Designing a minibinder against a DUF7793 domain-containing protein

The target, a DUF7793 domain-containing protein, is represented by this sequence: MEEKTREIWIDGCRIYFGVNNAIFLTPVGGHNEKTAVAIKEACLGLLNKVERKMDVLVDFNKAEKPSREARKIYKEMTESEKIRKIALYGFYPVARILAFAVTSISKNKNIRFFKTKEEALAWLKE

The starting binder is: MLEEVRRRLSELADRRGFTRELEKEFEDALEWMIALFLDVDDDDDEDDEGRTLIASLRRILREVRRRAEARRQ

The predicted pose of the binder on its target:
Amino acid sequence: MEEKTREIWIDGCRIYFGVNNAIFLTPVGGHNEKTAVAIKEACLGLLNKVERKMDVLVDFNKAEKPSREARKIYKEMTESEKIRKIALYGFYPVARILAFAVTSISKNKNIRFFKTKEEALAWLKE
Amino acid sequence: MLEEVRRRLSELADRRGFTRELEKEFEDALEWMIALFLDVDDDDDEDDEGRTLIASLRRILREVRRRAEARRQ
């Protein structure tokens, strides 16, 4: 069987190794617990293929409200020791306003939200 | 920081109108911000700062709604 070890699809969400040693994730639609578990397991599988910490780039433009159960699973993912930085980007002005507020009190300096993919990629380069 | 949030949300509401769509976008985005940045649960929360911020953000949304309604008078 020929494998596409660089790309995984779960319920319309695409997860793959991208440029600059980053995992690219495109969440689409609302997520329940089953979908969130599958995404978490896929991301951890990719992280376990490398010996170093990786960055994550998230295209947030098609994401919808997660269930309460899915929220807990995504929080666990963001706490992985194998992740260096998480950059999200999206066209979504309310999300950027709220991200400004929550990052001011968050101790997680390794997660940021950007307007554009280009800005997110630039931050991932430091 | 809360004054800047109020200013930005008010400007957005002025530009788009304060609609049910805006309120939905706010609540959906807030749920994601809780998941990504805040360590709070519905039933078990010892993080007073996070809960206080969430309450403040929702209060700001209500203030912006009231302002939009008053302008219709």

All structures and binding outcomes described here come from computation, and none has been measured.

The first design combines the binder replacements p.Ala35Gly and p.Leu36Gln, and the model rates it more likely to bind than the start. Both sit in helix 2. Gly35 loosens alanine's contact with target Arg71, while Gln36 leaves target Leu88 for Arg71 and Tyr74. An amide may suit these partly polar neighbours, though either replacement could be responsible. This design becomes the current lead.

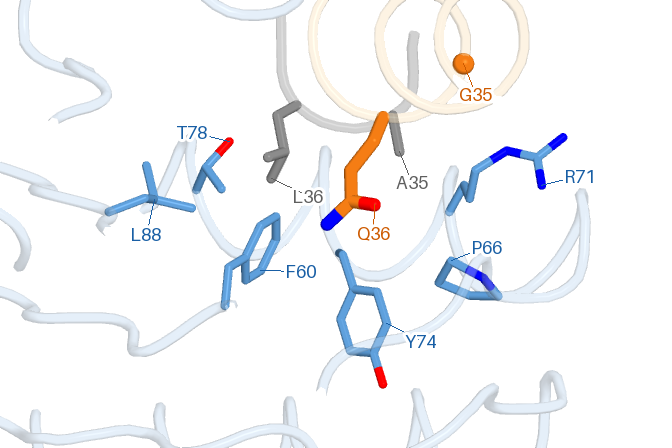
The replacements p.Ala35Gly and p.Leu36Gln near target Arg71, Tyr74 and Leu88, with old side chains gray, new ones orange and target residues blue. These views use one predicted model apiece and draw its polar contacts as dashes; only those that persist from model to model count as bonds in the text.

Next come p.Gln36Leu and p.Asp45Glu, with a negative predicted effect relative to the current lead. Leucine only grazes target Arg71 and Tyr74, where glutamine rests closely. Binder loop position 45 has no lasting target contact in either form, so losing glutamine is the likelier cause.

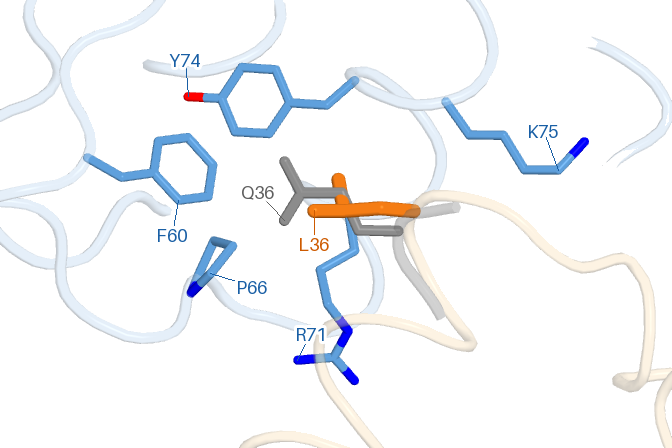
The replacement p.Gln36Leu beside target Arg71, Tyr74 and Lys75.

With p.Glu31Asp and p.Glu49Ala, the predicted effect is about neutral. The shorter Asp31 in helix 2 keeps salt bridges to target Lys65 and Arg71, loses the one to Arg68 and adds a backbone hydrogen bond with Arg71. In helix 3, Ala49 draws back from target Ile105. These changes may be minor or may offset each other, and neither replacement is kept.

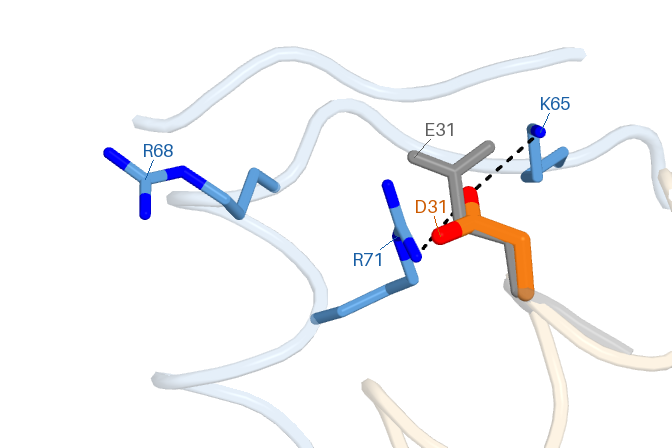
The replacement p.Glu31Asp with target Lys65, Arg68 and Arg71.

A design carrying p.Gln36Asp and p.Asp39Tyr is much less likely to bind, by the model. Asp36 still meets target Arg71 but loses Tyr74, while Tyr39, in the loop after helix 2, stays against target Lys75. Binder Met33 also loses target Leu98 and Val102. Aspartate may be too short at 36, and tyrosine removes a charge that could complement the lysine.

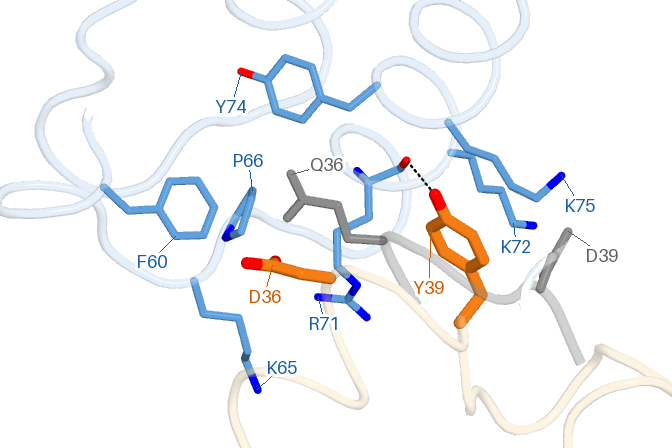
The replacements p.Gln36Asp and p.Asp39Tyr near target Arg71, Tyr74 and Lys75.

The predicted effect of p.Leu12Met with p.Met33Val is negative. Both positions keep their partners: target Pro93 and Val94 for 12 in helix 1, and target Phe91, Leu98, Ala99 and Val102 for 33 in helix 2. The direct contacts therefore explain little, although binder Glu4 and Val5 lose target Phe100, suggesting a shifted fit.

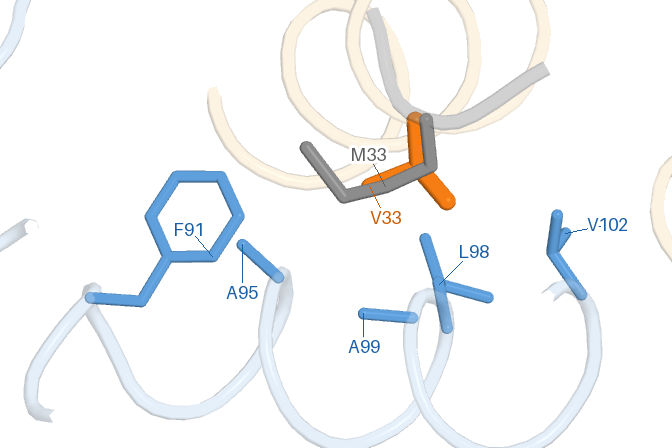
The replacement p.Met33Val among target Phe91, Leu98, Ala99 and Val102.

Pairing p.Met33Leu with p.Glu46Asp has a positive predicted effect. Leu33 retains methionine's hydrophobic partners and adds target Phe113, whereas loop residue Asp46 gives up a salt bridge to target Lys107. Leucine plausibly fills the hydrophobic patch better, though it is not tested alone. Both replacements join the current lead.

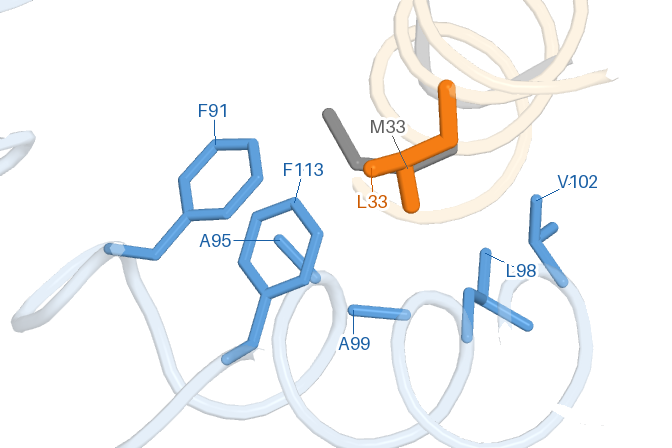
The replacement p.Met33Leu among target Phe91, Leu98, Val102 and Phe113.

By the model, p.Trp32Tyr and p.Leu33Val make the design far less likely to bind. The smaller ring of Tyr32 gains target Arg71 but loses the target's loop residues Ala63, Glu64 and Lys65. Val33 loses target Phe91 and Phe113. Shrinking these neighbours in helix 2 probably leaves the centre of the interface underfilled.

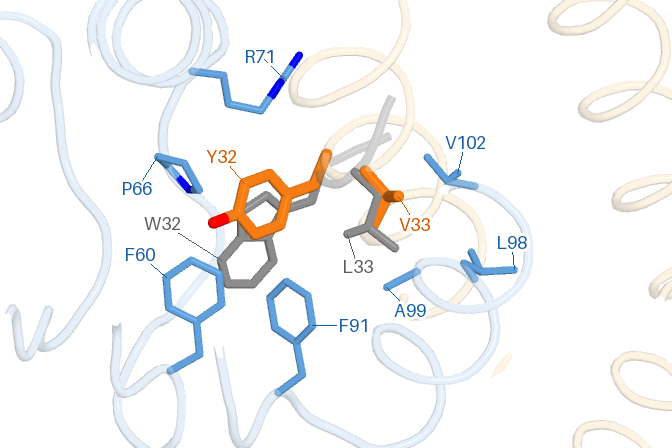
The replacements p.Trp32Tyr and p.Leu33Val with target Phe60, Pro66, Phe91 and Val102.

For p.Arg8Ala, p.Phe37Leu and p.Asp39Gly, the predicted effect is strongly negative. Ala8 in helix 1 still touches target Ile97. Leu37, at the end of helix 2, trades target Leu88 for Val102, and Gly39 forfeits salt bridges to target Lys75 and Lys107. Lost aromatic bulk and lost charge could both contribute.

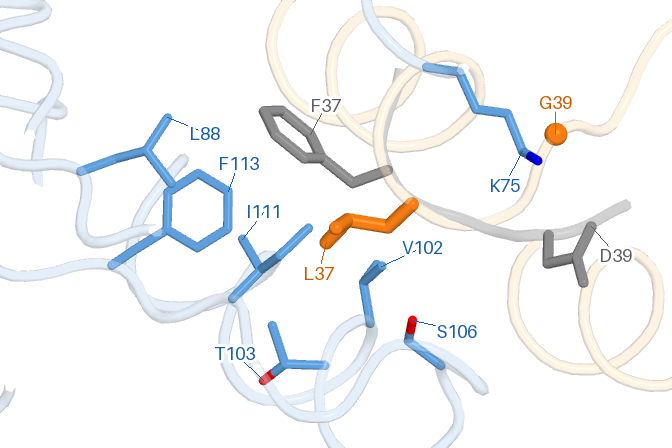
The replacements p.Phe37Leu and p.Asp39Gly near target Lys75, Leu88, Val102 and Phe113.

Combining p.Arg8Ser, p.Ala29Ile and p.Leu33Ile gives a design the model finds much less likely to bind. Ser8 only brushes target Ile97, and the bulkier Ile29 in helix 2 exchanges target Tyr92 for Leu98. Ile33 loses target Phe91, Leu98 and Phe113. Isoleucine, like valine, branches next to the backbone, a shape that may fit position 33 poorly despite being hydrophobic.

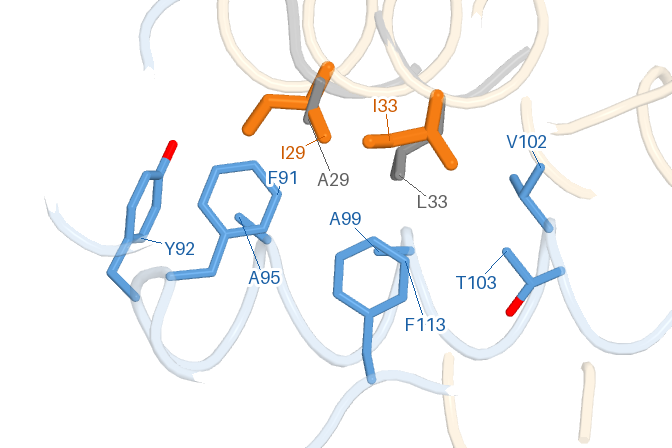
The replacements p.Ala29Ile and p.Leu33Ile with target Phe91, Tyr92, Ala95 and Phe113.

The pair p.Trp32Phe and p.Ile34Val has a large negative predicted effect. Like tyrosine, Phe32 gains target Arg71 but surrenders Ala63, Glu64 and Lys65. Val34 loses only a glancing contact with target Val102. The repeated pattern suggests that tryptophan's fused rings span this target loop better than a single ring can.

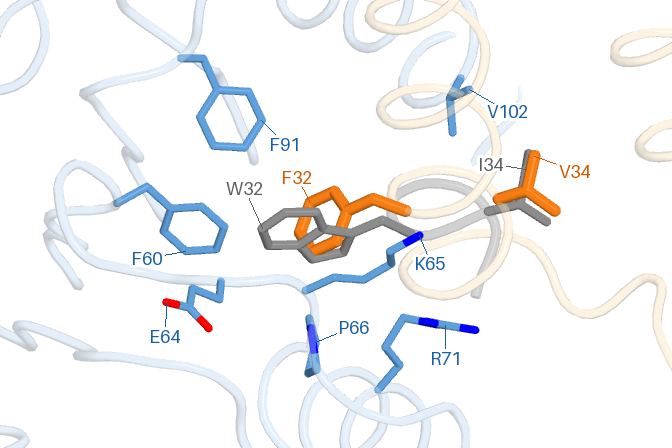
The replacements p.Trp32Phe and p.Ile34Val near target Phe60, Glu64, Lys65 and Val102.

With p.Asp28Leu and p.Leu53Val, the binder is far less likely to bind, by the model. Leu28 in helix 2 lies along target Ala63, Glu64 and Lys65 but cannot form aspartate's salt bridge to the lysine. Val53 in helix 3 keeps target Ile105 while losing Ala101 and Val102. The new contacts apparently do not make up for the lost charge and reach.

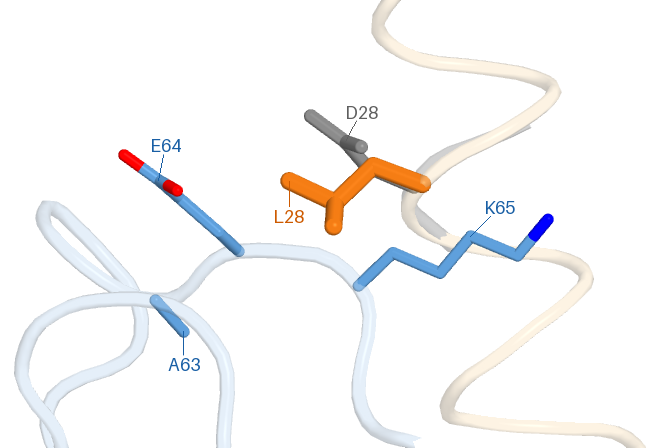
The replacement p.Asp28Leu beside target Ala63, Glu64 and Lys65, with the old binder overlaid on the new pose.

Introducing p.Leu12Phe and p.Phe37Tyr has a strongly negative predicted effect. Phe12 keeps target Pro93 and Val94, while Tyr37 swaps target Leu88 for Val102, as leucine does. A hydroxyl may be costly to bury among these hydrophobic residues, although the added bulk at 12 could also matter.

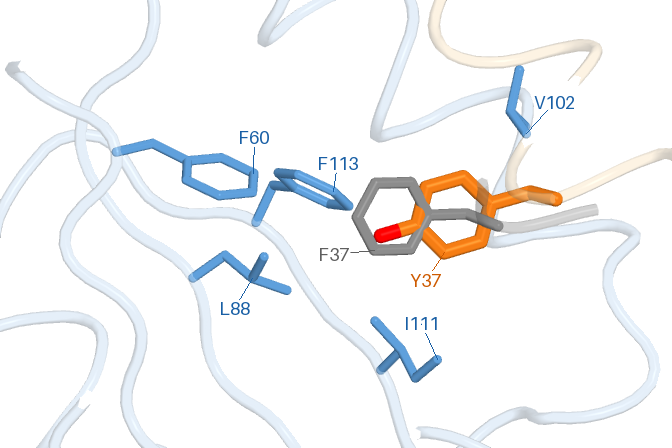
The replacement p.Phe37Tyr among target Leu88, Val102, Ile111 and Phe113.

The design with p.Met1Ser, p.Glu25Gly and p.Leu33Gln is much less likely to bind, according to the model. At the binder's tip, Ser1 largely releases target Phe100, Ala101 and Ser104. Gly25 in helix 2 loses the backbone hydrogen bond with target Tyr92, and polar Gln33 leaves target Leu98, Ala99, Val102 and Phe113. With losses at every edited site, no single cause stands out.

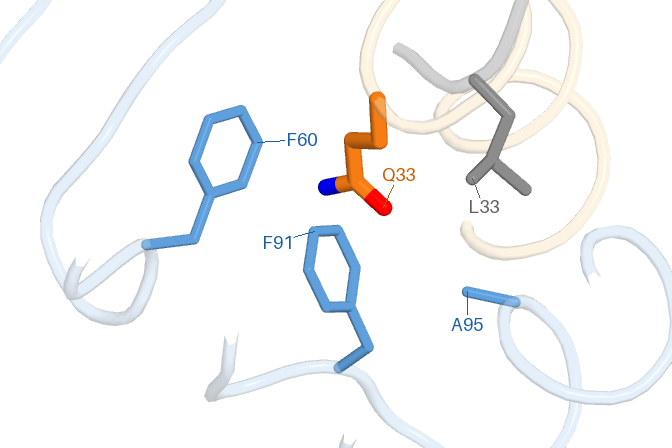
The replacement p.Leu33Gln near target Phe60, Phe91 and Ala95, with the old binder overlaid on the new pose.

For p.Gln36Trp with p.Asp39Gln, the predicted effect is large and negative. Tryptophan abandons target Arg71 and Tyr74 for Phe60, Lys75 and Leu88, and neutral Gln39 loses the salt bridges to target Lys75 and Lys107. Extra bulk at 36 seems no substitute for the contacts given up.

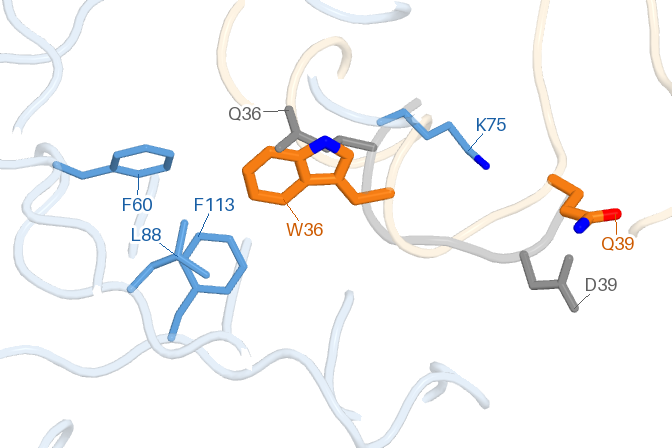
The replacements p.Gln36Trp and p.Asp39Gln near target Phe60, Lys75 and Leu88, with the old binder overlaid on the new pose.

Together, p.Trp32Ile, p.Gly35Glu and p.Glu49Met leave the design far less likely to bind, by the model. Ile32 touches only target Arg71, giving up tryptophan's whole site, including target Phe60, Pro66 and Phe91. Glu35 gains a salt bridge to target Arg71, and Met49 stays on target Ile105. The vacated tryptophan site probably outweighs the new charge pair.

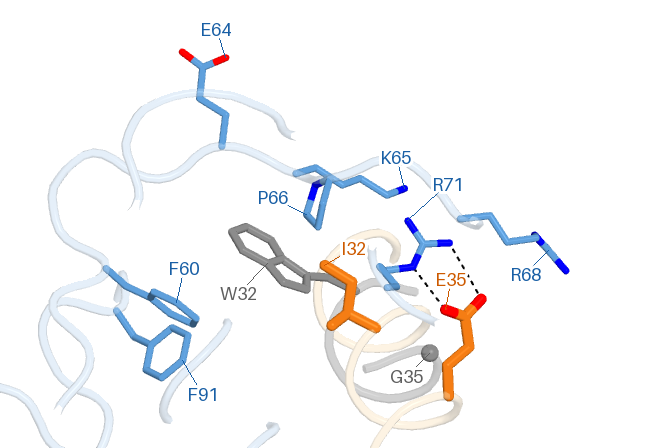
The replacements p.Trp32Ile and p.Gly35Glu with target Phe60, Pro66, Arg71 and Phe91.

The predicted effect of p.Leu22Phe, p.Asp42Glu and p.Arg72Ala is positive. Phe22 in helix 2 reaches target Val94, where leucine makes no lasting contact. Binder positions 42 and 72 do not engage the target before or after, so the added hydrophobic contact is the likeliest explanation, though it is not isolated. All three replacements enter the current lead.

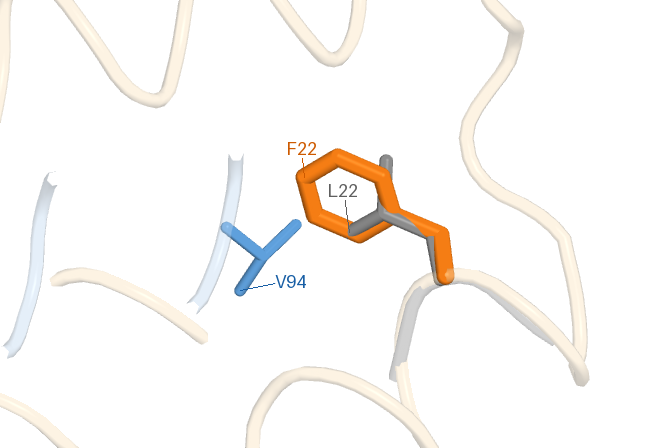
The replacement p.Leu22Phe beside target Val94.

Adding p.Arg8Ala, p.Thr52Ala and p.Arg59Glu makes the design less likely to bind, by the model. Ala8 keeps target Ile97, and positions 52 and 59 in helix 3 have no persistent target partners either way. Binder Leu33 loses target Phe91, but contacts at the edited sites do not explain the result.

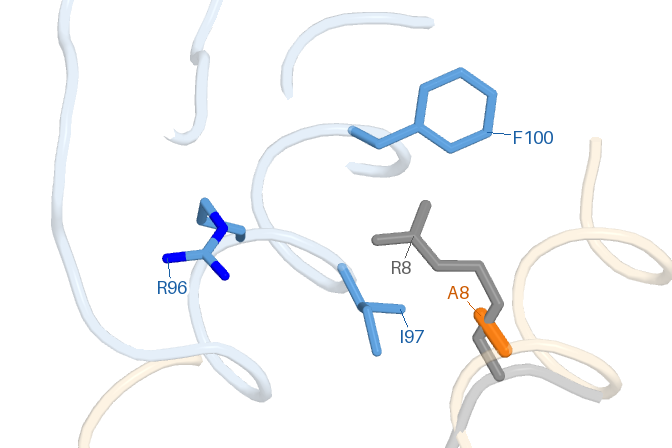
The replacement p.Arg8Ala near target Arg96, Ile97 and Phe100.

The best design overall carries p.Leu22Phe, p.Met33Leu, p.Ala35Gly, p.Leu36Gln, p.Asp42Glu, p.Glu46Asp and p.Arg72Ala. By the model, it is far more likely to bind than the start, and its interface is predicted with confidence.

Its sequence is: MLEEVRRRLSELADRRGFTREFEKEFEDALEWLIGQFLDVDEDDDDDDEGRTLIASLRRILREVRRRAEARAQ

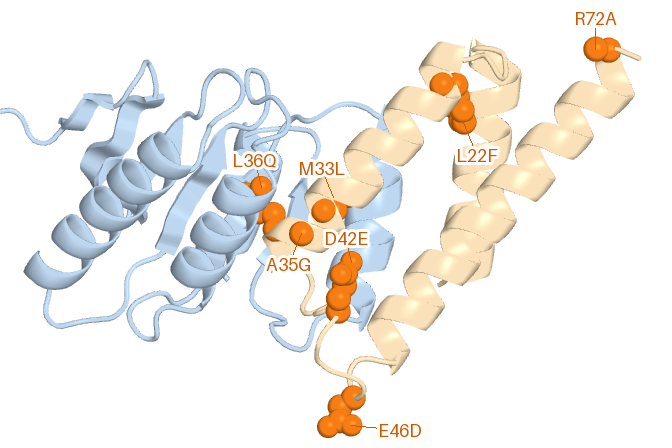
The whole final complex, with the target pale blue, the binder pale orange and side chains that differ from the start as orange spheres.

The predictions favor an interface carried by binder helix 2, though each preference is inferred from grouped replacements. At its centre are Trp32, spanning the target loop around Lys65; Leu33, filling the hydrophobic patch around target Phe91 and Phe113; and Phe37, reaching target Leu88. Beside these, they favor Gln36 against target Arg71 and Tyr74, small residues at 29 and 35, and acids at 28, 31 and 39 facing target Lys65, Arg71 and Lys75. Binder Phe22 and Leu53 extend the hydrophobic contact along the target helix from Val94 to Ile105. The changes to avoid, by these predictions, are a smaller side chain at 32, valine, isoleucine or glutamine at 33, leucine, aspartate or tryptophan at 36, leucine or tyrosine at 37, and loss of the negative charge at 28 or 39.